# Designing a minibinder against an LprI domain

The target was the lysozyme inhibitor LprI N-terminal domain-containing protein from Paracoccaceae, possibly just one domain of it.

Target sequence: MKNFLLSLGLAVLAMGAQAETKLSQAHVNSMACLENMGQNTSWGQCLGLIFEPCVSLEVASDAHLACLQSEREGWTATMRLLQEDVTEAITVKSAEDLAGILSGWINYVSQKCQAEGDPEGKPRLAAKQLGCQITELVGLSGEYAACLEGRSTADYCVLKE

Starting binder: SAAARRQLQDDFQRELRKIVRKYKRKVAAGDRDAERAARRSLLELGSRFIDQSFELADREVRDRDRDRDRD

Predicted complex (target, then binder):
């Protein structure tokens, strides 16, 4: 493992590989996509992989919603592992700042992903909100990974010695 | 609802201030046990409120679905 991002991602996700029954194949494929990002691969392309097994299901069917809920669980677990690593890697003062930023993130995701006023039907509201939440979880996970690699300029990302 | 989301954010900030006040002096004095406890408390707070945010969002969608089903 020669790329610091790939090394940190693999180290964090080694627990995921050992607990493969907790992570969907879509989650694993998405992480592999992120690990191989280069000139021809972007966050947008990797996000497409996240939803790949769910897109073949009838939109907003019970099966589709269950698939999306399962993916949200997986990305929440990944985000939490990265958040734990970040909290340990940064100063205690920065960990306090991060908690304040997380409050803002929770509020932002709630407002952004809210389907209020959407003219689409009820089942599409749930699917739309889940997809939005998953996208934001992947984004936060990426920000945490960047911090661990020393690439983040975020105020909370003040690494310990 | 907007009110429920505001209450969740207020609750989060209140709990955060409690953690900061509880550990501030010991952390400033270099107490490593207090640093570990503060980091754990911050992590547990964040995890709990993300769960609560998603639960609230799920409930709000269910409530809107129920309202749209009424005659």
């Amino acid at each position: 493992m020669k790329n610091f991002l790939l090394s940190l991602g693999l180290a964090v996700l080694a627990m995921g590989a050992q607990a493969e029954t907790k992570l969907s194949q879509a989650h694993v494929n998405s992480m592999a996509c992120l690990e191989n990002m280069g000139q021809n691969t972007s966050w947008g392309q990797c996000l497409g992989l996240i939803f790949e097994p769910c897109v073949s299901l009838e939109v907003a069917s019970d099966a589709h919603l269950a698939c999306l809920q399962s993916e949200r669980e997986g990305w929440t677990a990944t985000m939490r592992l990265l958040q734990e690593d970040v909290t340990e890697a940064i100063t205690v003062k920065s960990a306090e700042d991060l908690a304040g930023i997380l409050s803002g993130w929770i509020n932002y995701v709630s407002q952004k992903c809210q389907a209020e006023g959407d003219p689409e039907g009820k089942p599409r509201l749930a699917a739309k909100q889940l997809g939005c939440q998953i996208t934001e979880l992947v984004g936060l996970s990426g920000e945490y990974a960047a911090c661990l690699e020393g690439r983040s300029t975020a105020d909370y990302c003040v690494l310990k010695e | 609802s907007a009110a429920a989301r505001r209450q969740l954010q207020d609750d989060f900030q209140r709990e955060l201030r409690k953690i900061v006040r509880k550990y501030k002096r010991k952390v400033a004095a270099g107490d490593r046990d207090a640093e570990r406890a503060a980091r754990r408390s911050l992590l547990e707070l964040g995890s709990r409120f993300i769960d609560q945010s998603f639960e609230l969002a799920d409930r709000e969608v269910r409530d809107r679905d129920r309202d749209r089903d009424r005659d």

All structures and binding changes described here were computed by a prediction model, and none was measured in the lab.

## The binder's second helix

The first candidate, p.Asp58Glu, left the predicted hold on the target far looser than in the starting design. Both acids formed a salt bridge with target Arg72, but binder Ser47 lost its backbone hydrogen bond to target Arg80. Glutamate is one methylene longer, so keeping the bridge may have displaced the helix.

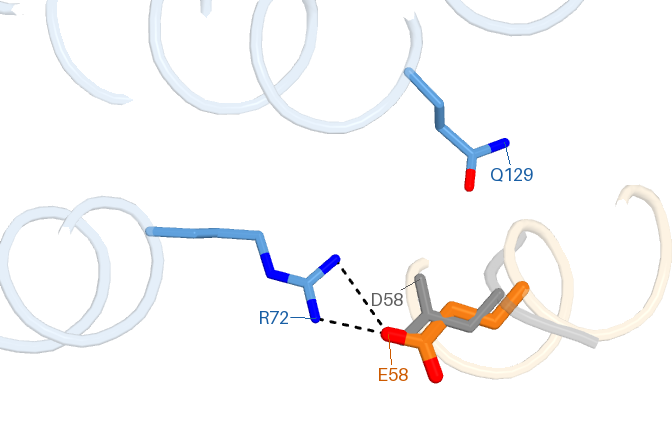
Close-up of p.Asp58Glu with target Arg72 and Gln129, showing the old side chain in gray, the new one in orange and target residues in blue. These views use one predicted model apiece and draw its polar contacts as dashes; the text follows the consensus of the predictions, so the two can differ.

Together, p.Arg39Ile and p.Phe54Ile likely made a far looser binder. Binder Arg39 had hydrogen-bonded to the backbone of target Thr87 and Ile90, while Phe54 had rested against target Arg72, Gln133 and Leu137. Isoleucine offers neither side-chain hydrogen bonds nor a broad ring, but the model could not place this candidate reliably, so its contacts were unknown.

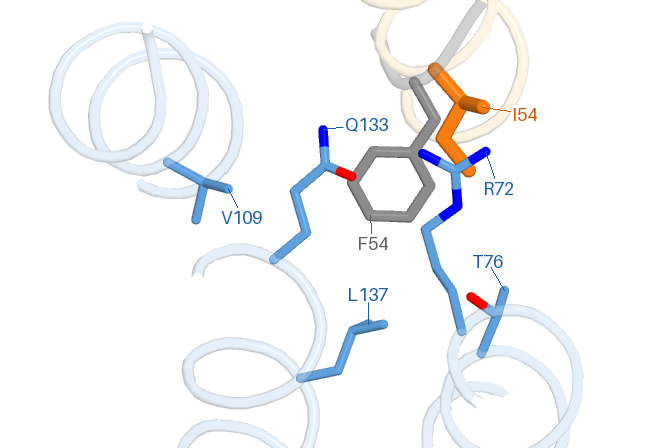
Close-up of p.Phe54Ile, laid onto the earlier design's pose, with target Arg72, Gln133 and Leu137.

Pairing p.Arg39Ile with p.Ala57Leu also came out far worse in the prediction. Binder Ala57 had made a backbone hydrogen bond to target Gln129, where leucine might have been too bulky. The binding position was again uncertain, and the shared Ile39 was suspect but never tested alone. The starting sequence remained the working design.

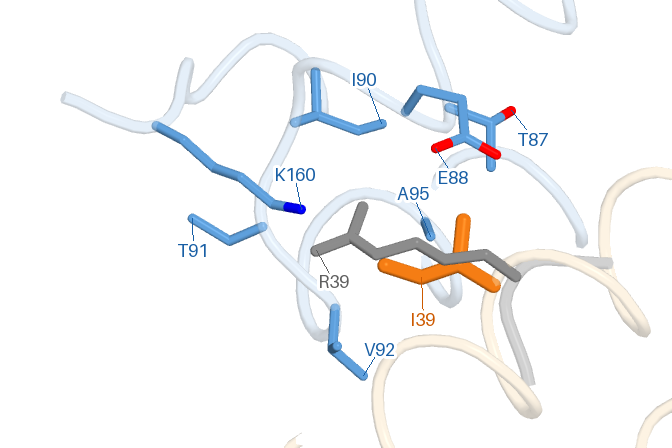
Close-up of p.Arg39Ile with target Thr87, Ile90, Val92 and Lys160.

## The surface around target Ile106 and Ser110

The replacement p.Phe49His improved predicted binding. Phenylalanine had touched only target Ile106, whereas histidine lay against both Ile106 and Ser103. A smaller, polar ring plausibly suited this boundary between a hydrocarbon side chain and a hydroxyl group. This candidate became the working design.

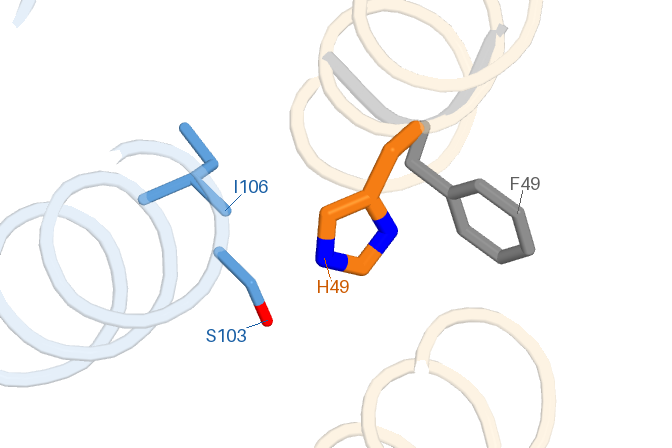
Close-up of p.Phe49His with target Ser103 and Ile106.

The candidate with p.Arg5Gln and p.Ser47Thr looked like a step backward in the model. Binder Gln5 still touched target Ser110 but lacked arginine's hydrogen bond to Gln114. Binder Thr47 stayed against target Arg80 without either of serine's hydrogen bonds to it. Either loss could have mattered, and the pair was dropped.

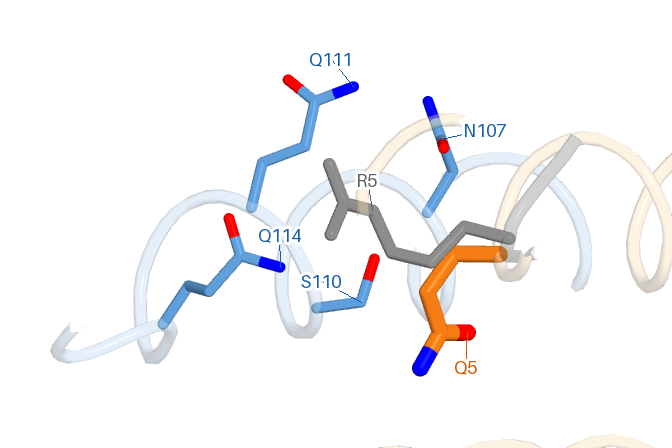
Close-up of p.Arg5Gln with target Ser110 and Gln114.

For p.Gln9His with p.Phe54Met, the computed verdict was detrimental. Binder His9 kept the hydrogen bond to target Ser103 but lost contact with Asn107. Where Phe54 had spanned target Arg72, Ile106, Gln133 and Leu137, methionine reached only Leu137, and binder Ala57 lost its bond to target Gln129. A flexible chain may have filled this site less well than a ring, though the two replacements were not separated.

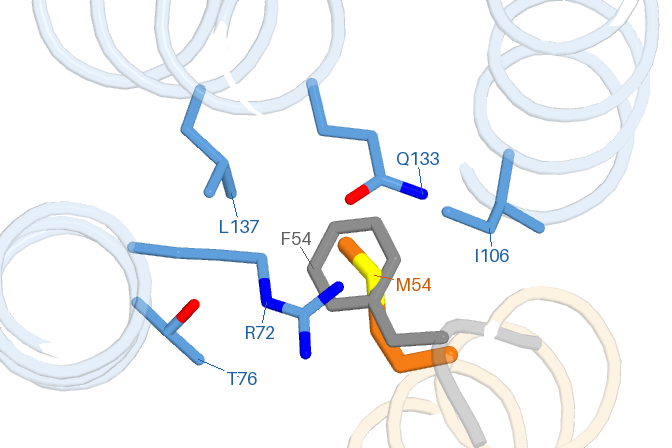
Close-up of p.Phe54Met with target Arg72, Ile106, Gln133 and Leu137.

Combining p.Arg5Ala and p.Ser53Thr left the predicted hold looser than in the working design. Binder Ala5 was too short to keep arginine's contacts with target Ser110 and Gln114, while Thr53 touched target Ile106 just as serine had. Binder Leu42 also slipped off target Glu96. Neither replacement was kept.

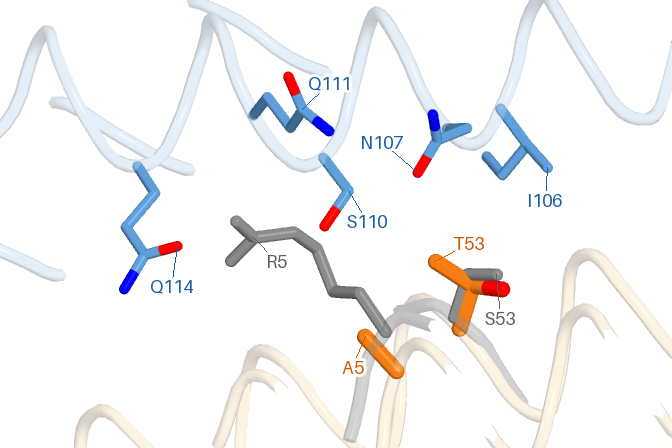
Close-up of p.Ser53Thr and p.Arg5Ala with target Ile106, Ser110 and Gln114.

On its own, p.Ile50Leu likely made a tighter binder. Isoleucine had nestled against target Met79, Leu102 and Trp105, and leucine met Ile106 instead. Binder Ser53 lost contact with target Ile106, while Asp65 gained hydrogen bonds to the backbone of target Leu125 and Ala126. Leucine favors helices and branches farther from the backbone, so it may have let the helix settle differently. It joined His49 in the working design.

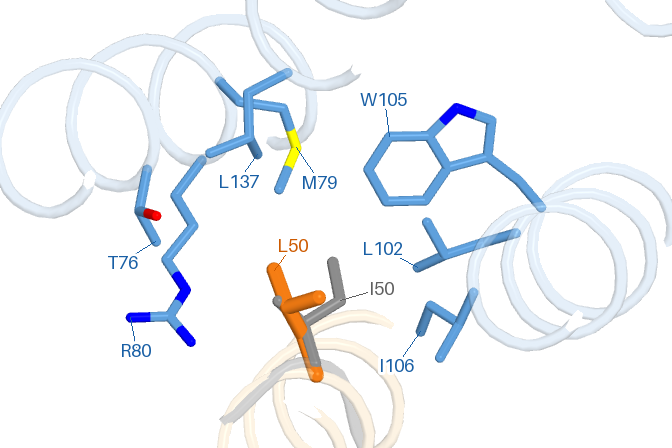
Close-up of p.Ile50Leu with target Met79, Leu102, Trp105 and Ile106.

## The face from target Arg80 to Ser103

Against that design, p.Arg39Asn with p.Ser47Thr was predicted to bind worse. Binder Asn39 touched only target Thr87, giving up Val92 and arginine's hydrogen bonds to the target backbone. Binder Thr47 kept a hydrogen bond to target Arg80 but lost the backbone one. Although Leu50 gained target Trp105, binder Phe12, Leu42 and Leu43 each lost a contact. Threonine's branching may have fitted poorly at 47, but it was never tried alone.

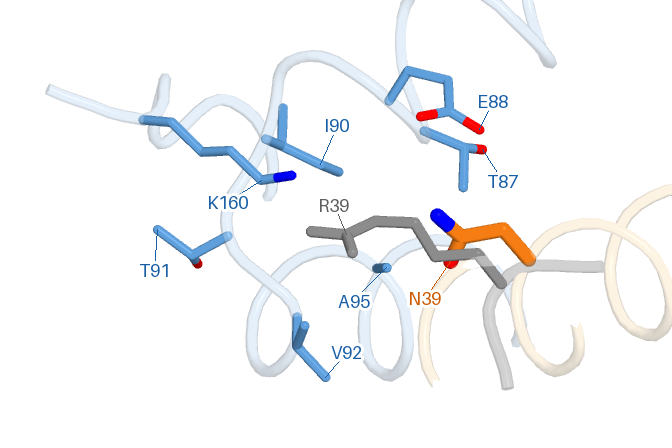
Close-up of p.Arg39Asn with target Thr87, Ile90 and Val92.

The replacement p.Val27Ile had essentially no effect on predicted binding. Both side chains, on the binder's first helix, leaned on target Val92, and the extra carbon found no new partner. Contacts shifted near the binder's tail without evident benefit, and Val27 stayed.

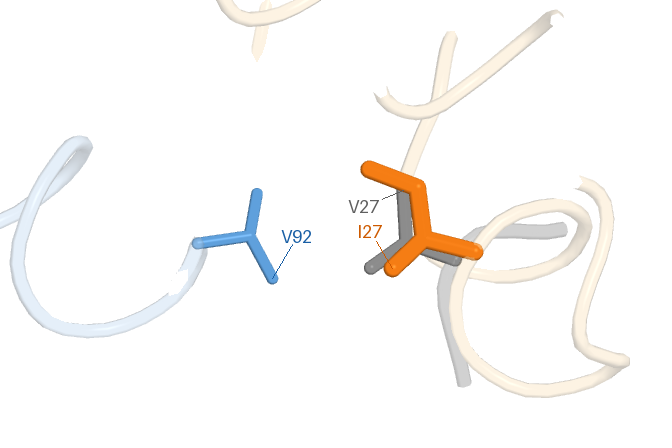
Close-up of p.Val27Ile with target Val92.

In the model, p.Leu43Arg looked like a large step backward. Leucine had covered target Gln83, Glu84 and Thr87, whereas arginine touched only Glu84 and formed no salt bridge with it. Farther along, binder Asp65 lost its hydrogen bonds to the target backbone, though Glu60 gained one to target Gln114. Despite its polar residues, this patch apparently preferred a compact hydrophobic partner.

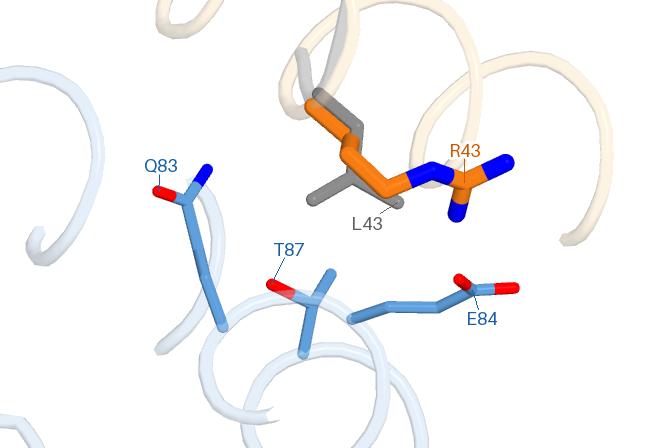
Close-up of p.Leu43Arg with target Gln83, Glu84 and Thr87.

For p.Ala38His with p.Ser47Ala, the predicted verdict was beneficial. Binder Ala38 had made no lasting contact, but histidine reached target Glu96 and hydrogen-bonded to it. Binder Ala47 gave up serine's side-chain bond to target Arg80 and retained the backbone one. On the first helix, Tyr23 met target Val92 as Val20 and Val27 lost their contacts. The new bond, alanine's preference for helices, or both could explain the gain, and both replacements entered the working design.

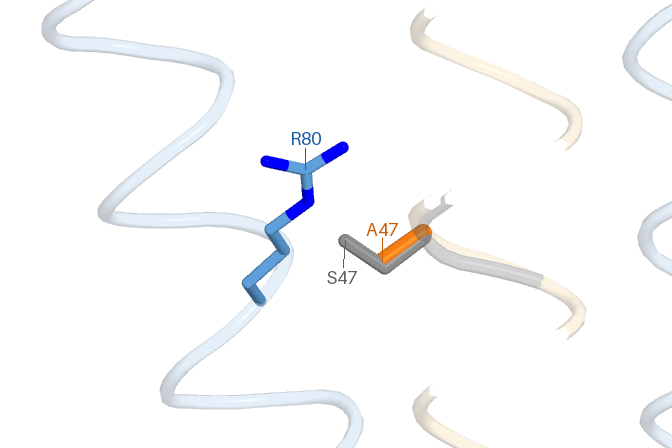
Close-up of p.Ser47Ala with target Arg80.

The replacement p.His38Tyr left the predicted hold about as it was. Tyrosine preserved the contact and hydrogen bond with target Glu96 and also touched Val92. Either polar ring seemed able to serve the target's acid, and the added contact brought no clear advantage, so His38 remained.

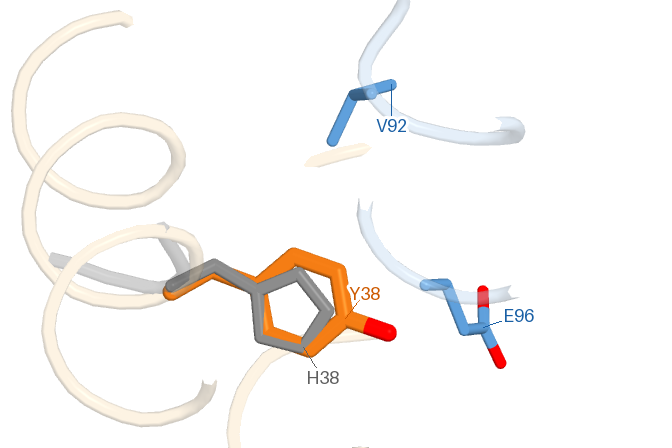
Close-up of p.His38Tyr with target Val92 and Glu96.

With p.Phe12His, the binder was likely neither tighter nor looser. Phenylalanine had lain across target Ala99 and Ser103. Histidine left Ala99 but hydrogen-bonded to Ser103, while binder Leu16 picked up Ala99. These exchanges may have balanced out, and Phe12 was retained.

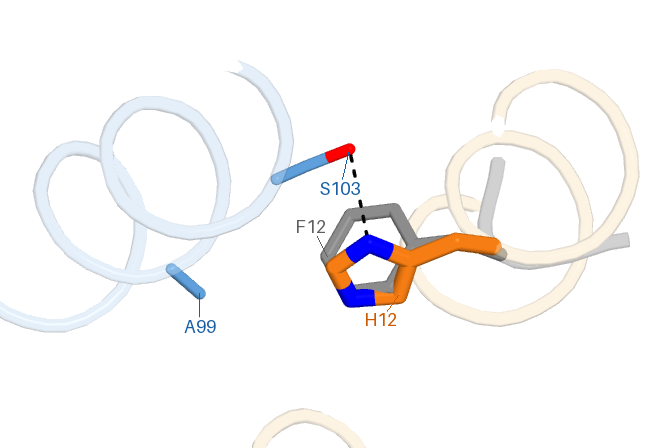
Close-up of p.Phe12His with target Ala99 and Ser103.

## The target's loops and the binder's tail

The combination of p.Arg39Ala and p.Asp69Glu was computed to be about equivalent to the working design and was not adopted. Binder Ala39 only grazed target Thr87, but Glu69 formed a salt bridge with target Lys122, where aspartate had made no stable contact. Binder Glu35 also paired with target Lys160, perhaps because arginine's competing positive charge was gone. Arg39 thus seemed dispensable, at least alongside these gains.

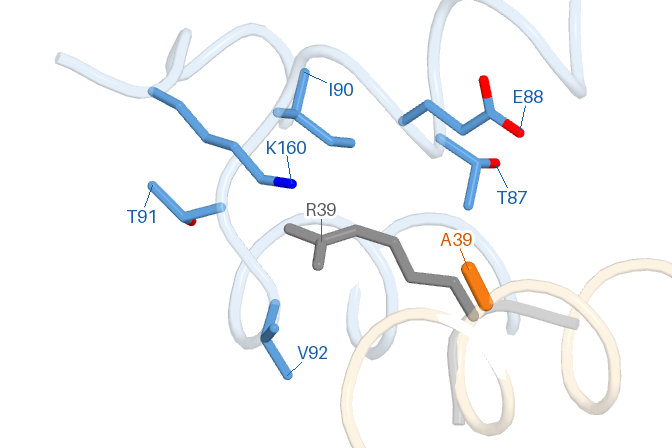
Close-up of p.Arg39Ala with target Thr87, Ile90, Val92 and Lys160.

The replacement p.Arg68Tyr had no clear effect on modelled binding. Binder Arg68 had hydrogen-bonded to the backbone of target Asp118 and touched Leu125, whereas tyrosine rested on Lys122. The exchange of partners near the binder's end apparently mattered little, and Arg68 stayed.

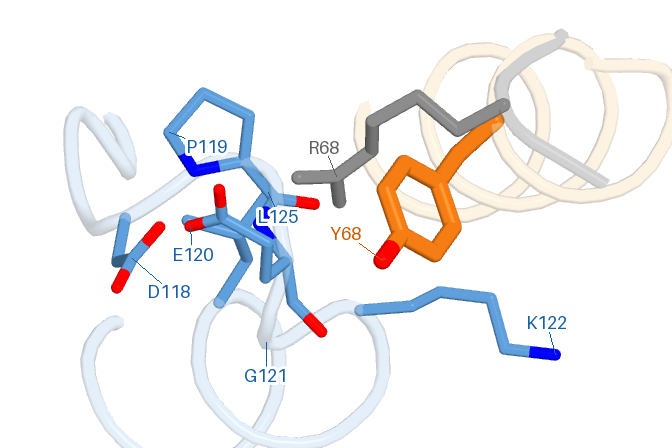
Close-up of p.Arg68Tyr with target Asp118, Lys122 and Leu125.

The candidate with p.Arg5Val and p.Arg39Glu looked like a wash in the prediction and was set aside. Binder Val5 lost the hydrogen bond to target Gln114 and only brushed Asn107 and Ser110. Binder Glu39 lost arginine's bonds to the target backbone but, like Glu35, formed a salt bridge with target Lys160. Turning repulsion into attraction may have offset the losses, or those losses may simply have been small.

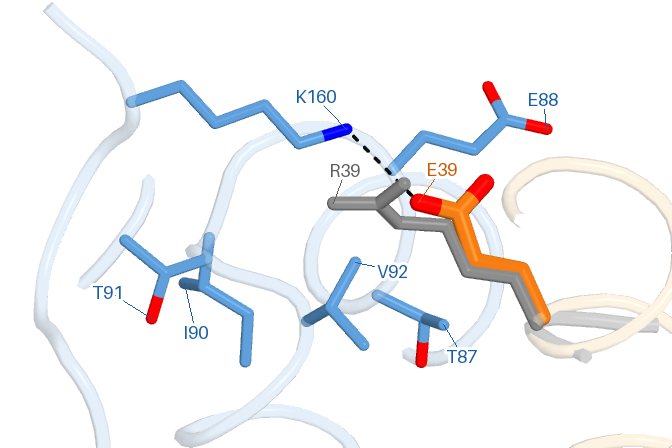
Close-up of p.Arg39Glu with target Thr87, Ile90 and Lys160.

For p.Arg68Gln, the computed verdict was inconsequential. Glutamine gave up arginine's contacts with target Asp118 and Leu125 and scarcely reached Lys122. With almost nothing gained in return, this suggested that Arg68 contributed little. The working design was unchanged.

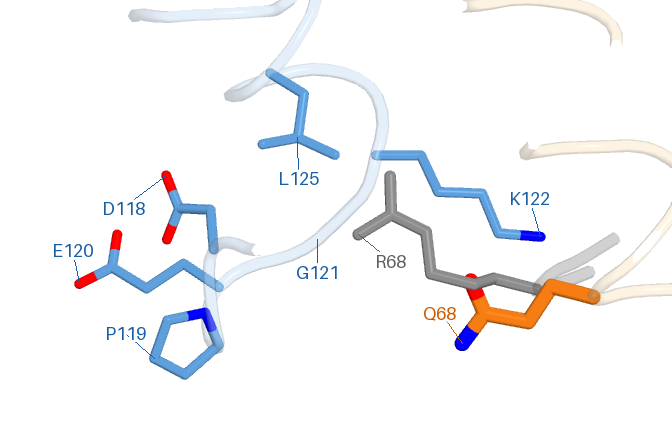
Close-up of p.Arg68Gln with target Asp118, Lys122 and Leu125.

Together, p.Ser53Asn and p.Arg68Asp left the predicted hold much as it was. Binder Ser53 had only skimmed the target, while asparagine lay against Ile106 and hydrogen-bonded to Ser110. Binder Asp68 made no consistent contact, and Arg5 lost target Gln111. The added hydrogen bond brought no net gain in this pairing, so neither replacement was kept.

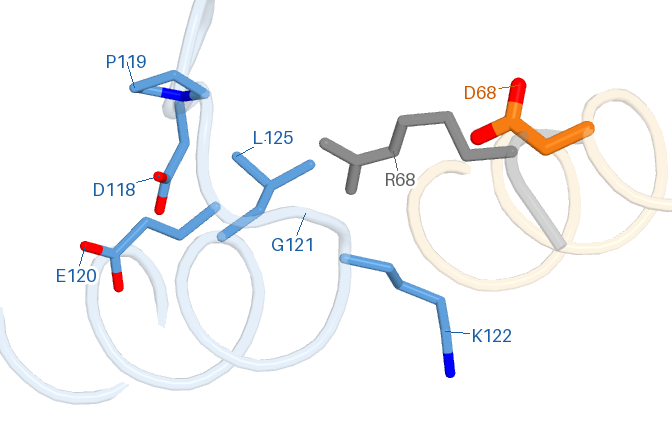
Close-up of p.Arg68Asp with target Asp118, Lys122 and Leu125.

## The whole interface

The best design carried p.Ala38His, p.Ser47Ala, p.Phe49His and p.Ile50Leu. It was predicted to bind far better than the starting design, with a confidently modelled interface.

Final binder: SAAARRQLQDDFQRELRKIVRKYKRKVAAGDRDAERAHRRSLLELGARHLDQSFELADREVRDRDRDRDRD

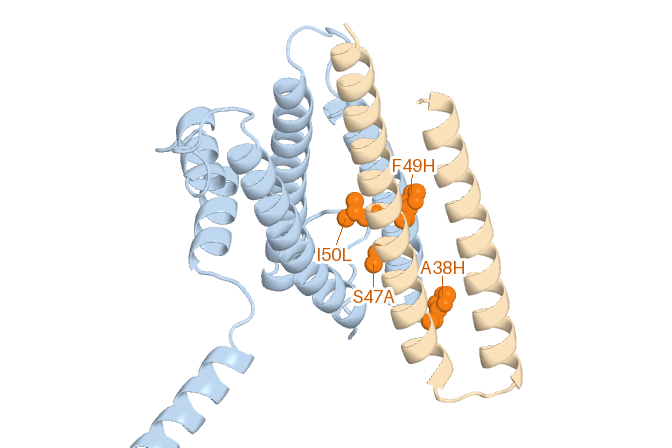
The whole final complex, with the target in pale blue, the binder in pale orange and side chains that differ from the start as orange spheres.

The predictions favored a binder whose second helix carried most of the interface. They preferred leucine at binder position 43 against target Gln83, Glu84 and Thr87, histidine at 49 beside target Ser103 and Ile106, and leucine at 50 against Ile106. The short Asp58 paired with target Arg72, and Asp51, never varied, paired with target Arg80. A polar ring at 38, facing target Glu96, did well together with alanine at 47. Phe54 seemed worth keeping against target Arg72, Gln133 and Leu137, although it was changed only in pairs.

Binder positions 12, 27 and 68 tolerated the replacements tried, and the arginines at 5 and 39 could be exchanged in some combinations. The predictions argued most clearly against lengthening Asp58 to glutamate or putting arginine at 43. Less certainly, because these came only in pairs, they disfavored isoleucine at 39, threonine at 47, leucine at 57 and the loss of the ring at 54.